Engineer: The target is the molybdopterin synthase sulfur carrier subunit from an Acidobacteriota bacterium: MKVTMRYFARVAELTGCQDQQLELAPGTTAGQALAEVARRHPALGATGFSPLLAVNREHAAASRVLADGDEVAIFPPVSGG

The starting antibody Fv, numbered sequentially along each chain, is: VH: QVQLVQSGAEVKKPGSSVKVSCKASGGTSSSPIFSWVRQAPGQGLEWMGWIFRSYRVANYAQKFQGRVIITADESSNTAYMELNSLKSEDTAVYYCAKEVLRYNPKRKRNTVVGFGIWGQGTMVTVSS VL: DIVLTQTPLSLPVSLGDQASISCRSSQSVLDSDGEYDFHWYLQKPGQSPKLLIYKVSNRFSGVPDRFSGSGSGTDFTLKISRVEAEDLGVYFCSQAYGFFLFTFGAGTKLELK

Modelled complex:
Amino acid sequence: MKVTMRYFARVAELTGCQDQQLELAPGTTAGQALAEVARRHPALGATGFSPLLAVNREHAAASRVLADGDEVAIFPPVSGG
Amino acid sequence: QVQLVQSGAEVKKPGSSVKVSCKASGGTSSSPIFSWVRQAPGQGLEWMGWIFRSYRVANYAQKFQGRVIITADESSNTAYMELNSLKSEDTAVYYCAKEVLRYNPKRKRNTVVGFGIWGQGTMVTVSS
Amino acid sequence: DIVLTQTPLSLPVSLGDQASISCRSSQSVLDSDGEYDFHWYLQKPGQSPKLLIYKVSNRFSGVPDRFSGSGSGTDFTLKISRVEAEDLGVYFCSQAYGFFLFTFGAGTKLELK
């Protein structure tokens, strides 16, 4: 299945792009997609922060199972203060 | 340089489980991900899964989904692979491995490249 | 899963011969950044695999320049310009594209004839 990753704010800086297409195995969760992004973009993976996730513009838990054509947005955590 | 040291060889009966450990030591700039790869005698390499320790997320190859559990202990920099419901076909050497980073001039940043760091392997024999 | 098909499975050589090993993927392993996540490993008898060539054509640290990799699309090749005794063993191609996860070819055994 194919999903579109959207990267915002610090996440876009750390990945060096605003979006990316991923091809995922069926049954992949939003948390597993985040982990693959962090693997591909070591600067993001090195931060250790817990990003916020949205799927199709709705807040999502890491356990959310993805479907073909989903948009997965990754945001920095707001509690960095 | 990062070194991966695995637990010792094991002999198991069919239907049991095995848990192999992999401790990372040394170096600092490897990927935080531990991968597990096995090799049956005289056979090729099979990737089983990985764990991203800091996110506590594991991904598994479809073949092993439901039988393998990969975990990590943050305090000891150790990963574990547990394979359940063992069969004789699971007799293999089990490796842990880590991808390495290399600077990519086109992207002006480090990127992951293949498995440059391997453990010594753990022989698991499944026989009655 | 992405299937990698290596040919030949056994490659008998004399020392000093040129050797060529092919690997074909069942689908493209080109990522969105325009790079192939395609690698070669050598496993000598009794040893763990060692990374040889990464991202098609880049030699890993300590790999002699007699090793070269090439390819695009679904077809990839490893060449050894002059085989030495230390080059004997089993060569694996691999891919690391996306959530097709990591797969390996079946291996090519480079051996003395």

How does it sit?

Analyst: Against the target helix bearing Gln32, Ala35, Ala38 and Arg39. Heavy-chain CDR-H2 covers the first three, while CDR-H1, CDR-H3 and light-chain CDR-L3 converge on Arg39. All structures and binding effects here are computed estimates, untested by experiment.

Engineer: Is it true that heavy-chain Y55I with light-chain F102D would leave binding unaffected?

Analyst: No, predicted binding drops sharply. The original rings rest against target Ala38 and Arg39, respectively. Losing both may strip away important packing, but this candidate has no reliable pose to inspect.

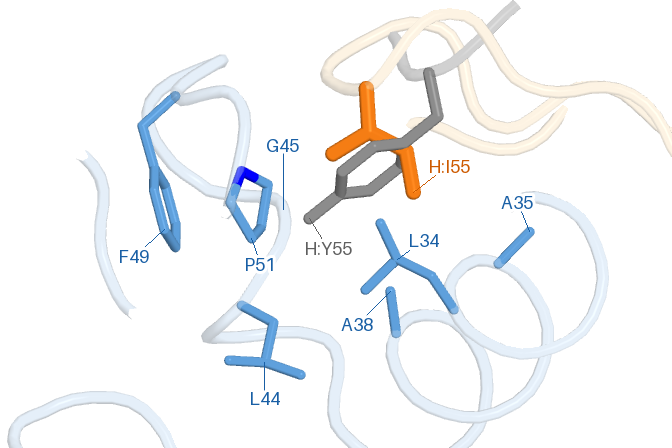
Heavy-chain Y55I near target Ala35 and Ala38, with the old side chain gray, the new one orange and target residues blue. In every panel, a dashed line is a polar contact in that particular model; the text counts only contacts that most of the models share.

Engineer: If the starting design acquires heavy-chain Y55T, V57A, N59G and R109D, which direction does binding move?

Analyst: Far downward, the prediction says. Three substitutions shrink CDR-H2 side chains covering target Gln32, Ala35 and Ala38, and the fourth reverses a CDR-H3 charge near target Glu13. With the pose uncertain, lost packing and repulsion are only suspects.

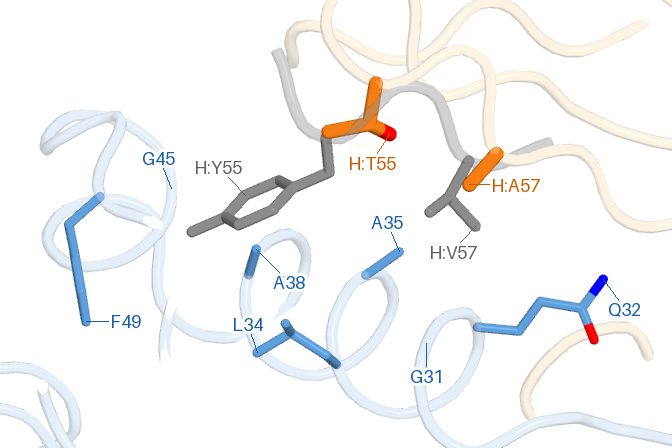
Heavy-chain Y55T and V57A near target Gln32, Ala35 and Ala38.

Engineer: Briefly: heavy-chain F52T, Y55K and N110F, and binding?

Analyst: They are predicted to impair it. The polar replacements at 52 and 55 lose hold of the patch formed by target Ala35, Ala38 and Gly45, whose small residues probably suit broad rings. Position 110 still only grazes target Pro42.

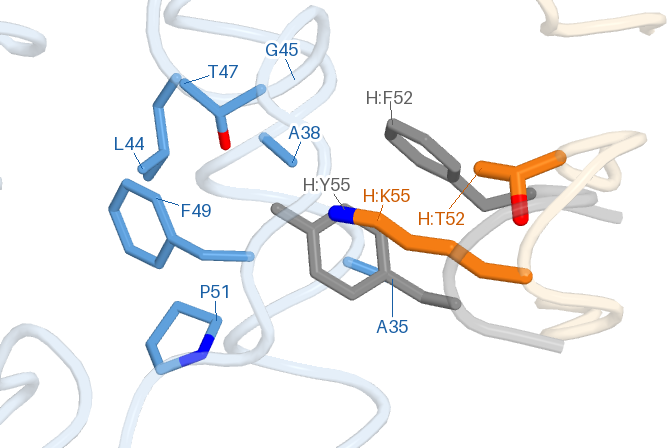
Heavy-chain Y55K and F52T near target Ala35, Ala38 and Gly45.

Engineer: How do heavy-chain R109T, T111R and V112E with light-chain G98Y affect recognition?

Analyst: Modelled recognition suffers badly. The three CDR-H3 residues originally just brush the target, as light-chain Gly98 does at target Glu23. Rearranged charges or added bulk could disturb the loops, but no dependable pose emerges to explain it.

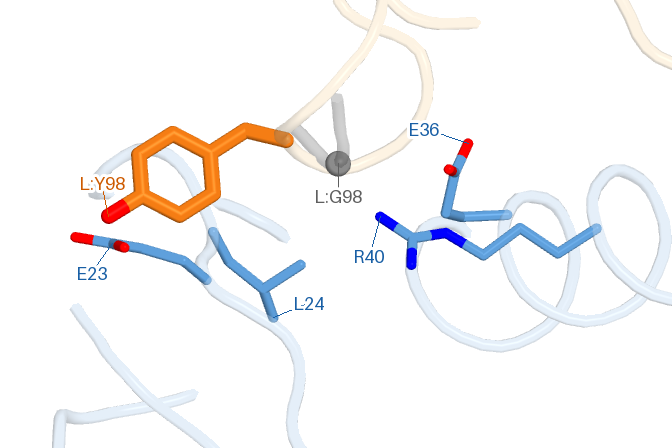
Light-chain G98Y near target Glu23, with the variant laid onto the earlier design's pose.

Engineer: Suppose someone swaps in heavy-chain E99F and N110A with light-chain D31S and F99V. An upgrade?

Analyst: No, a predicted downgrade. Heavy-chain Phe99 lies against target Arg39 but cannot replace glutamate's salt bridge. Light-chain Val99 keeps a backbone hydrogen bond to target Glu23 while losing the ring's reach to Leu22, Gln32 and Ala33. Either loss could contribute.

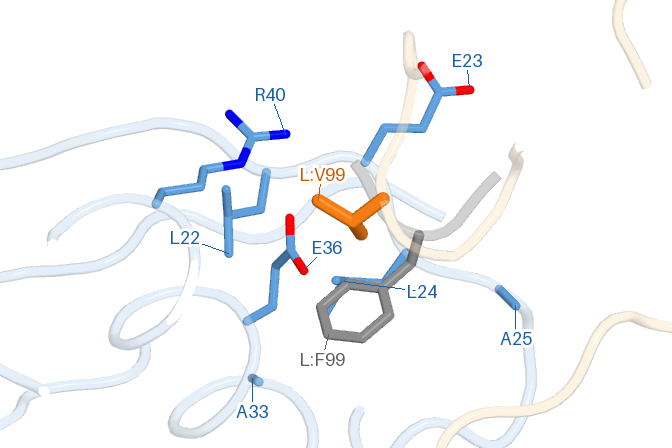
Light-chain F99V near target Leu22, Glu23 and Glu36.

Engineer: Could light-chain G98I and F100Y boost affinity?

Analyst: No, predicted affinity stays about level. Unlike the phenylalanine, light-chain Tyr100 settles against target Thr28 and Gln32 and hydrogen-bonds to the helix backbone, while light-chain Ile98 merely skims the surface. Extra contacts need not pay, and the starting design stays.

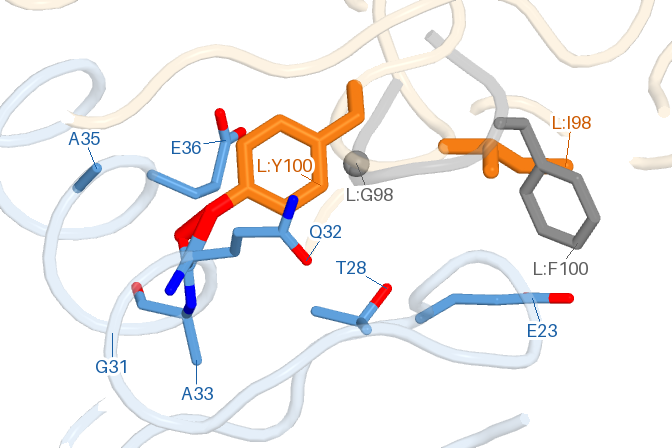
Light-chain F100Y and G98I near target Glu23, Thr28 and Gln32, with the old binder laid onto the new pose.

Engineer: Would heavy-chain V57I with light-chain A96S leave binding unchanged?

Analyst: No, computed binding rises, and both carry forward. Isoleucine's extra carbon extends the packing from target Gln32 and Ala35 to Gly31, plausibly a snugger fit. Light-chain Ser96 preserves the backbone hydrogen bond to target Arg39, and heavy-chain Arg107 gains a hydrogen bond to target His41.

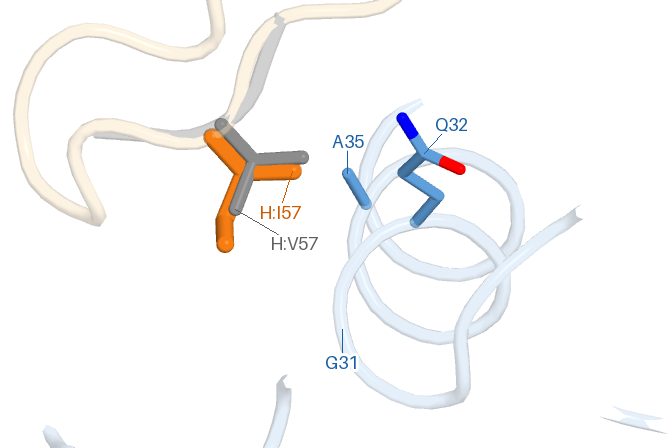
Heavy-chain V57I beside target Gly31, Gln32 and Ala35.

Engineer: If the best design so far acquires heavy-chain I33L, L101I and N110Q with light-chain F100P, where does binding go?

Analyst: Upward, by prediction, so all four are kept. Their own contacts hardly explain it: heavy-chain 33 still meets target Arg39, 101 still meets target Pro42, and the others stay peripheral. Proline may stiffen CDR-L3. Elsewhere, light-chain Gln27 now hydrogen-bonds to target Glu23 and light-chain Asp31 forms a salt bridge with target Arg40, although the His41 bond disappears.

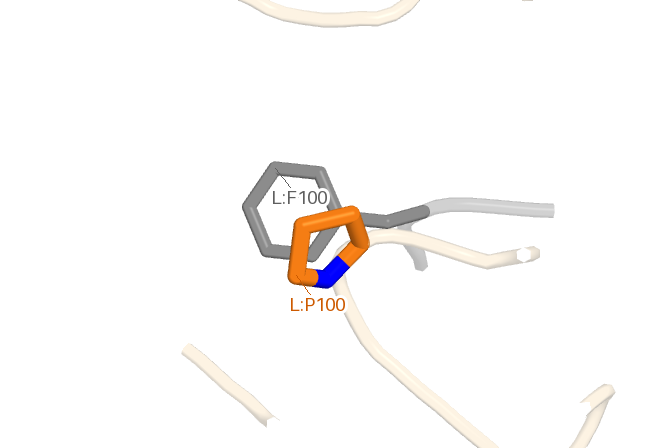
Light-chain F100P, with no target residue close enough to draw.

Engineer: Briefly: heavy-chain E99A with light-chain S96W?

Analyst: Predicted binding is impaired. Light-chain Trp96 retains the backbone bond to target Arg39, but heavy-chain Ala99 gives up the salt bridge. That lost charge partner is a likely cause, though tryptophan's bulk may contribute.

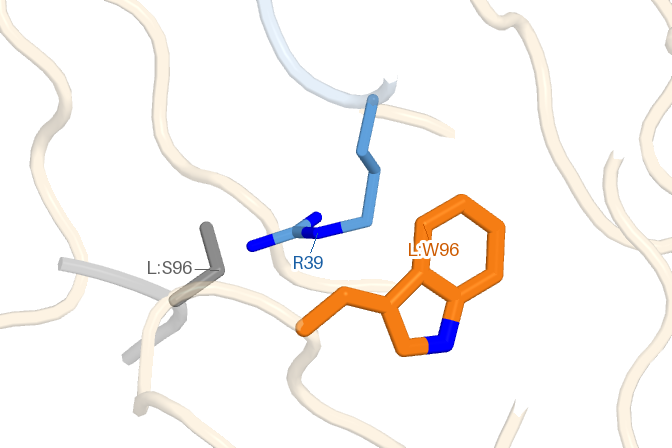
Light-chain S96W beside target Arg39.

Engineer: Help me understand what heavy-chain A58P with light-chain L101N does to recognition.

Analyst: It looks essentially the same in the prediction, and neither is kept. Proline, which lacks an amide hydrogen, loses the backbone bond to target Gln32, and asparagine drops leucine's contact with target Glu36. Both contacts seem dispensable.

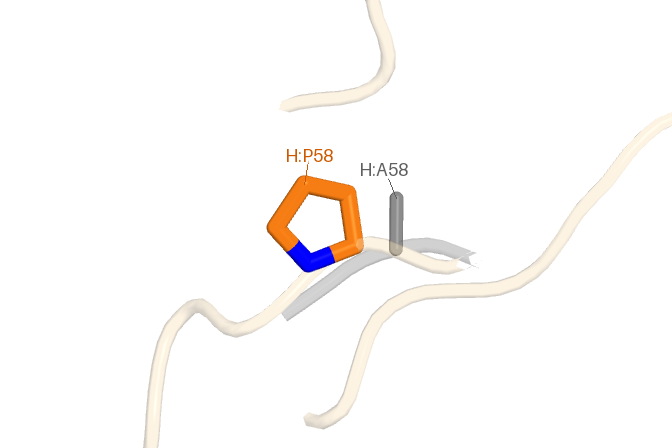
Heavy-chain A58P, with no target residue near enough to show.

Engineer: Would swapping in heavy-chain L33T and I57L with light-chain L101F and F102W be an upgrade?

Analyst: No, a modelled downgrade. Heavy-chain Leu57 keeps target Gly31 but loses Gln32 and Ala35, suggesting that branching near the backbone fits better here. Light-chain Phe101 leaves target Glu36, while the other two replacements still lean on Arg39. No single substitution can be blamed.

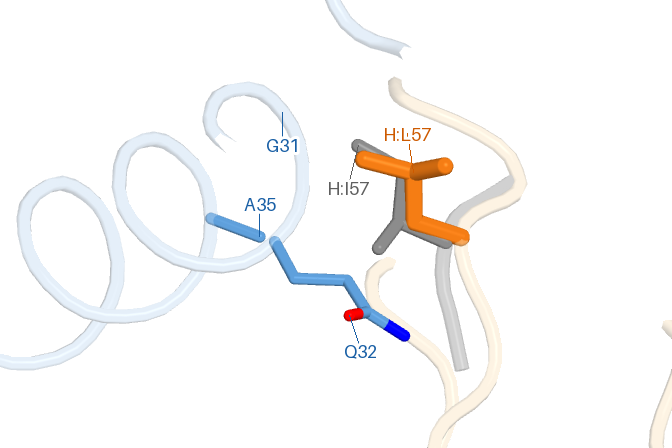
Heavy-chain I57L beside target Gly31, Gln32 and Ala35.

Engineer: Could heavy-chain A58P and R109D with light-chain G98T strengthen binding?

Analyst: No, they are expected to weaken it. By now heavy-chain Arg109 hydrogen-bonds to the backbone of target Glu13 and lies against Thr15 and Gly16. Aspartate, shorter and negative, loses all that. A58P was tolerated earlier and light-chain 98 still only grazes target Glu23, so I suspect the charge reversal.

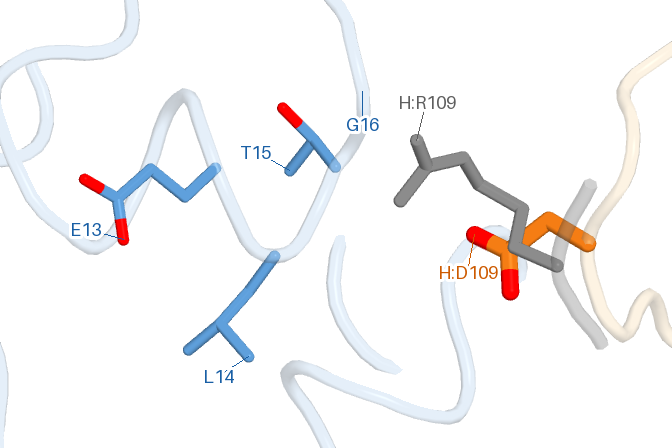
Heavy-chain R109D near target Glu13, Leu14, Thr15 and Gly16.

Engineer: Is binding indifferent to heavy-chain F52L and E99P?

Analyst: No, predicted binding falls steeply. Leucine retains target Ala38 but loses Ala35, and proline abandons the Arg39 salt bridge and may distort CDR-H3. New CDR-H2 hydrogen bonds to the backbone of target Leu44 and Gly45 apparently cannot compensate.

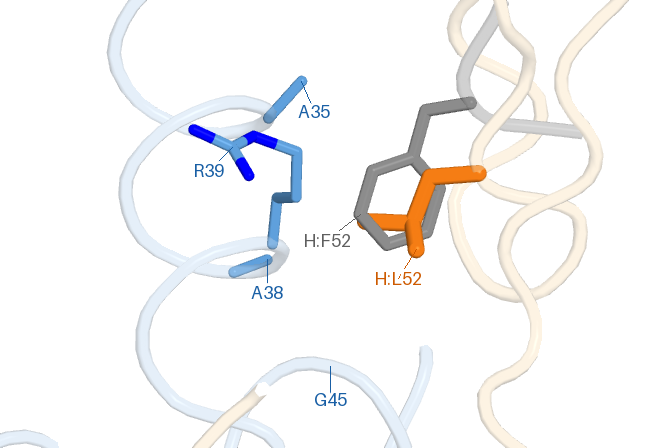
Heavy-chain F52L near target Ala35, Ala38 and Arg39.

Engineer: With heavy-chain L33F and N59L plus light-chain D31S and F99L, which way does binding move?

Analyst: Probably nowhere; the prediction is flat, and none is kept. Heavy-chain Phe33 spreads onto target Ala35 and Ala38, and light-chain Leu99 still covers target Leu24. Heavy-chain 59 loses its hydrogen bond to target Gln32, and light-chain 31 its salt bridge to target Arg40. Added packing may offset the polar losses.

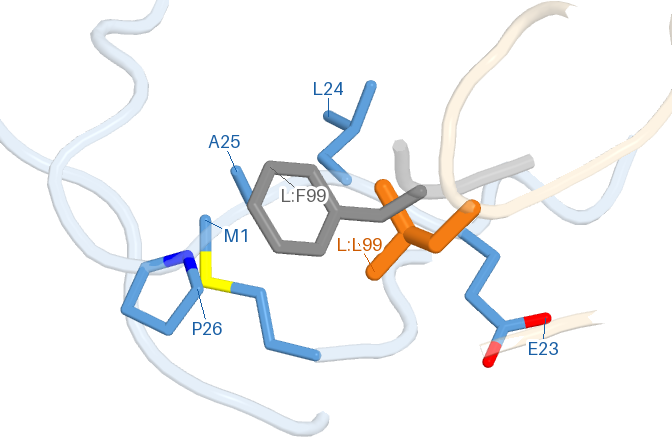
Light-chain F99L near target Glu23, Leu24 and Ala25.

Engineer: In short, heavy-chain S29P and V112P with light-chain L101G?

Analyst: They improve predicted binding, and all carry forward. Heavy-chain Pro112 packs against target Arg40 and Pro42, where valine met Arg39, and may steady CDR-H3. Heavy-chain Pro29 and light-chain Gly101 make no lasting contact, so any effect is probably indirect. Heavy-chain Tyr55 also reaches target Pro51, and the His41 bond returns, while those from heavy-chain Asn59 and Arg109 go.

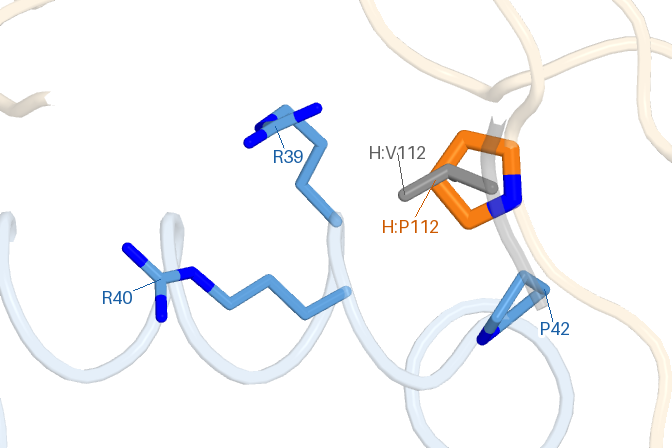
Heavy-chain V112P beside target Arg39, Arg40 and Pro42.

Engineer: I wonder how heavy-chain F52W and E99D with light-chain F99L affect recognition.

Analyst: It suffers greatly in the model. Aspartate keeps the charge but seems too short to bridge to target Arg39. Heavy-chain Trp52 gains target Leu34 and a hydrogen bond to Gly45, yet may crowd heavy-chain Tyr55, which loses target Ala35 and Ala38. Light-chain Leu99, tolerated earlier, gives up target Thr28 and Gln32.

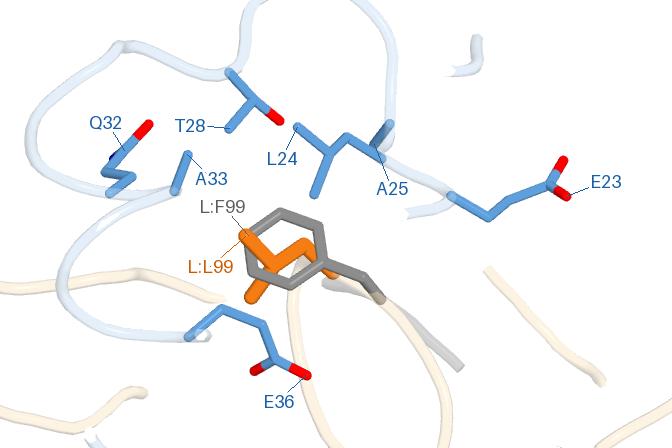
Light-chain F99L near target Leu24, Ala25 and Glu36.

Engineer: Which design is best overall?

Analyst: The one combining heavy-chain S29P, I33L, V57I, L101I, N110Q and V112P with light-chain A96S, F100P and L101G. It is predicted to bind far better than the start, with a confidently modelled interface: VH: QVQLVQSGAEVKKPGSSVKVSCKASGGTPSSPLFSWVRQAPGQGLEWMGWIFRSYRIANYAQKFQGRVIITADESSNTAYMELNSLKSEDTAVYYCAKEVIRYNPKRKRQTPVGFGIWGQGTMVTVSS VL: DIVLTQTPLSLPVSLGDQASISCRSSQSVLDSDGEYDFHWYLQKPGQSPKLLIYKVSNRFSGVPDRFSGSGSGTDFTLKISRVEAEDLGVYFCSQSYGFPGFTFGAGTKLELK

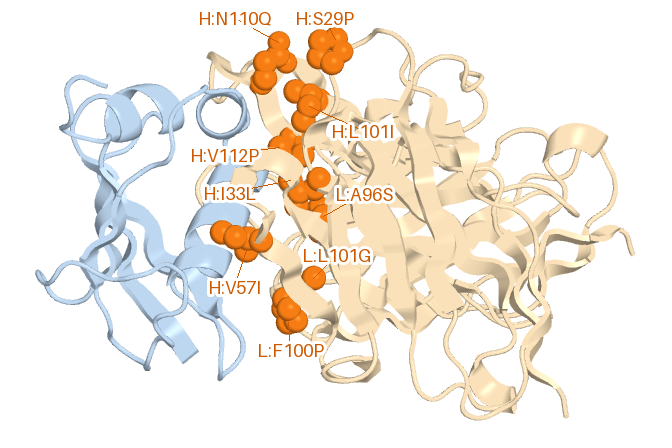
The final complex, with the target pale blue, the binder pale orange and side chains differing from the start as orange spheres.

Engineer: So what does this target want?

Analyst: The predictions favor a full-length glutamate at heavy-chain 99 for target Arg39, surrounded by hydrophobic heavy-chain 33 and light-chain Phe102. They favor heavy-chain Phe52 and Tyr55 over the target's alanine patch, heavy-chain Ile57 along Gly31 to Ala35, and compact heavy-chain Ile101 and Pro112 against target Pro42. A hydrophobic light-chain 99 suits target Leu24.

They disfavor shortening or neutralizing that glutamate, replacing those three aromatic residues, or putting an acid at heavy-chain 109, near target Glu13. Every candidate combines substitutions, so these individual preferences remain inferences.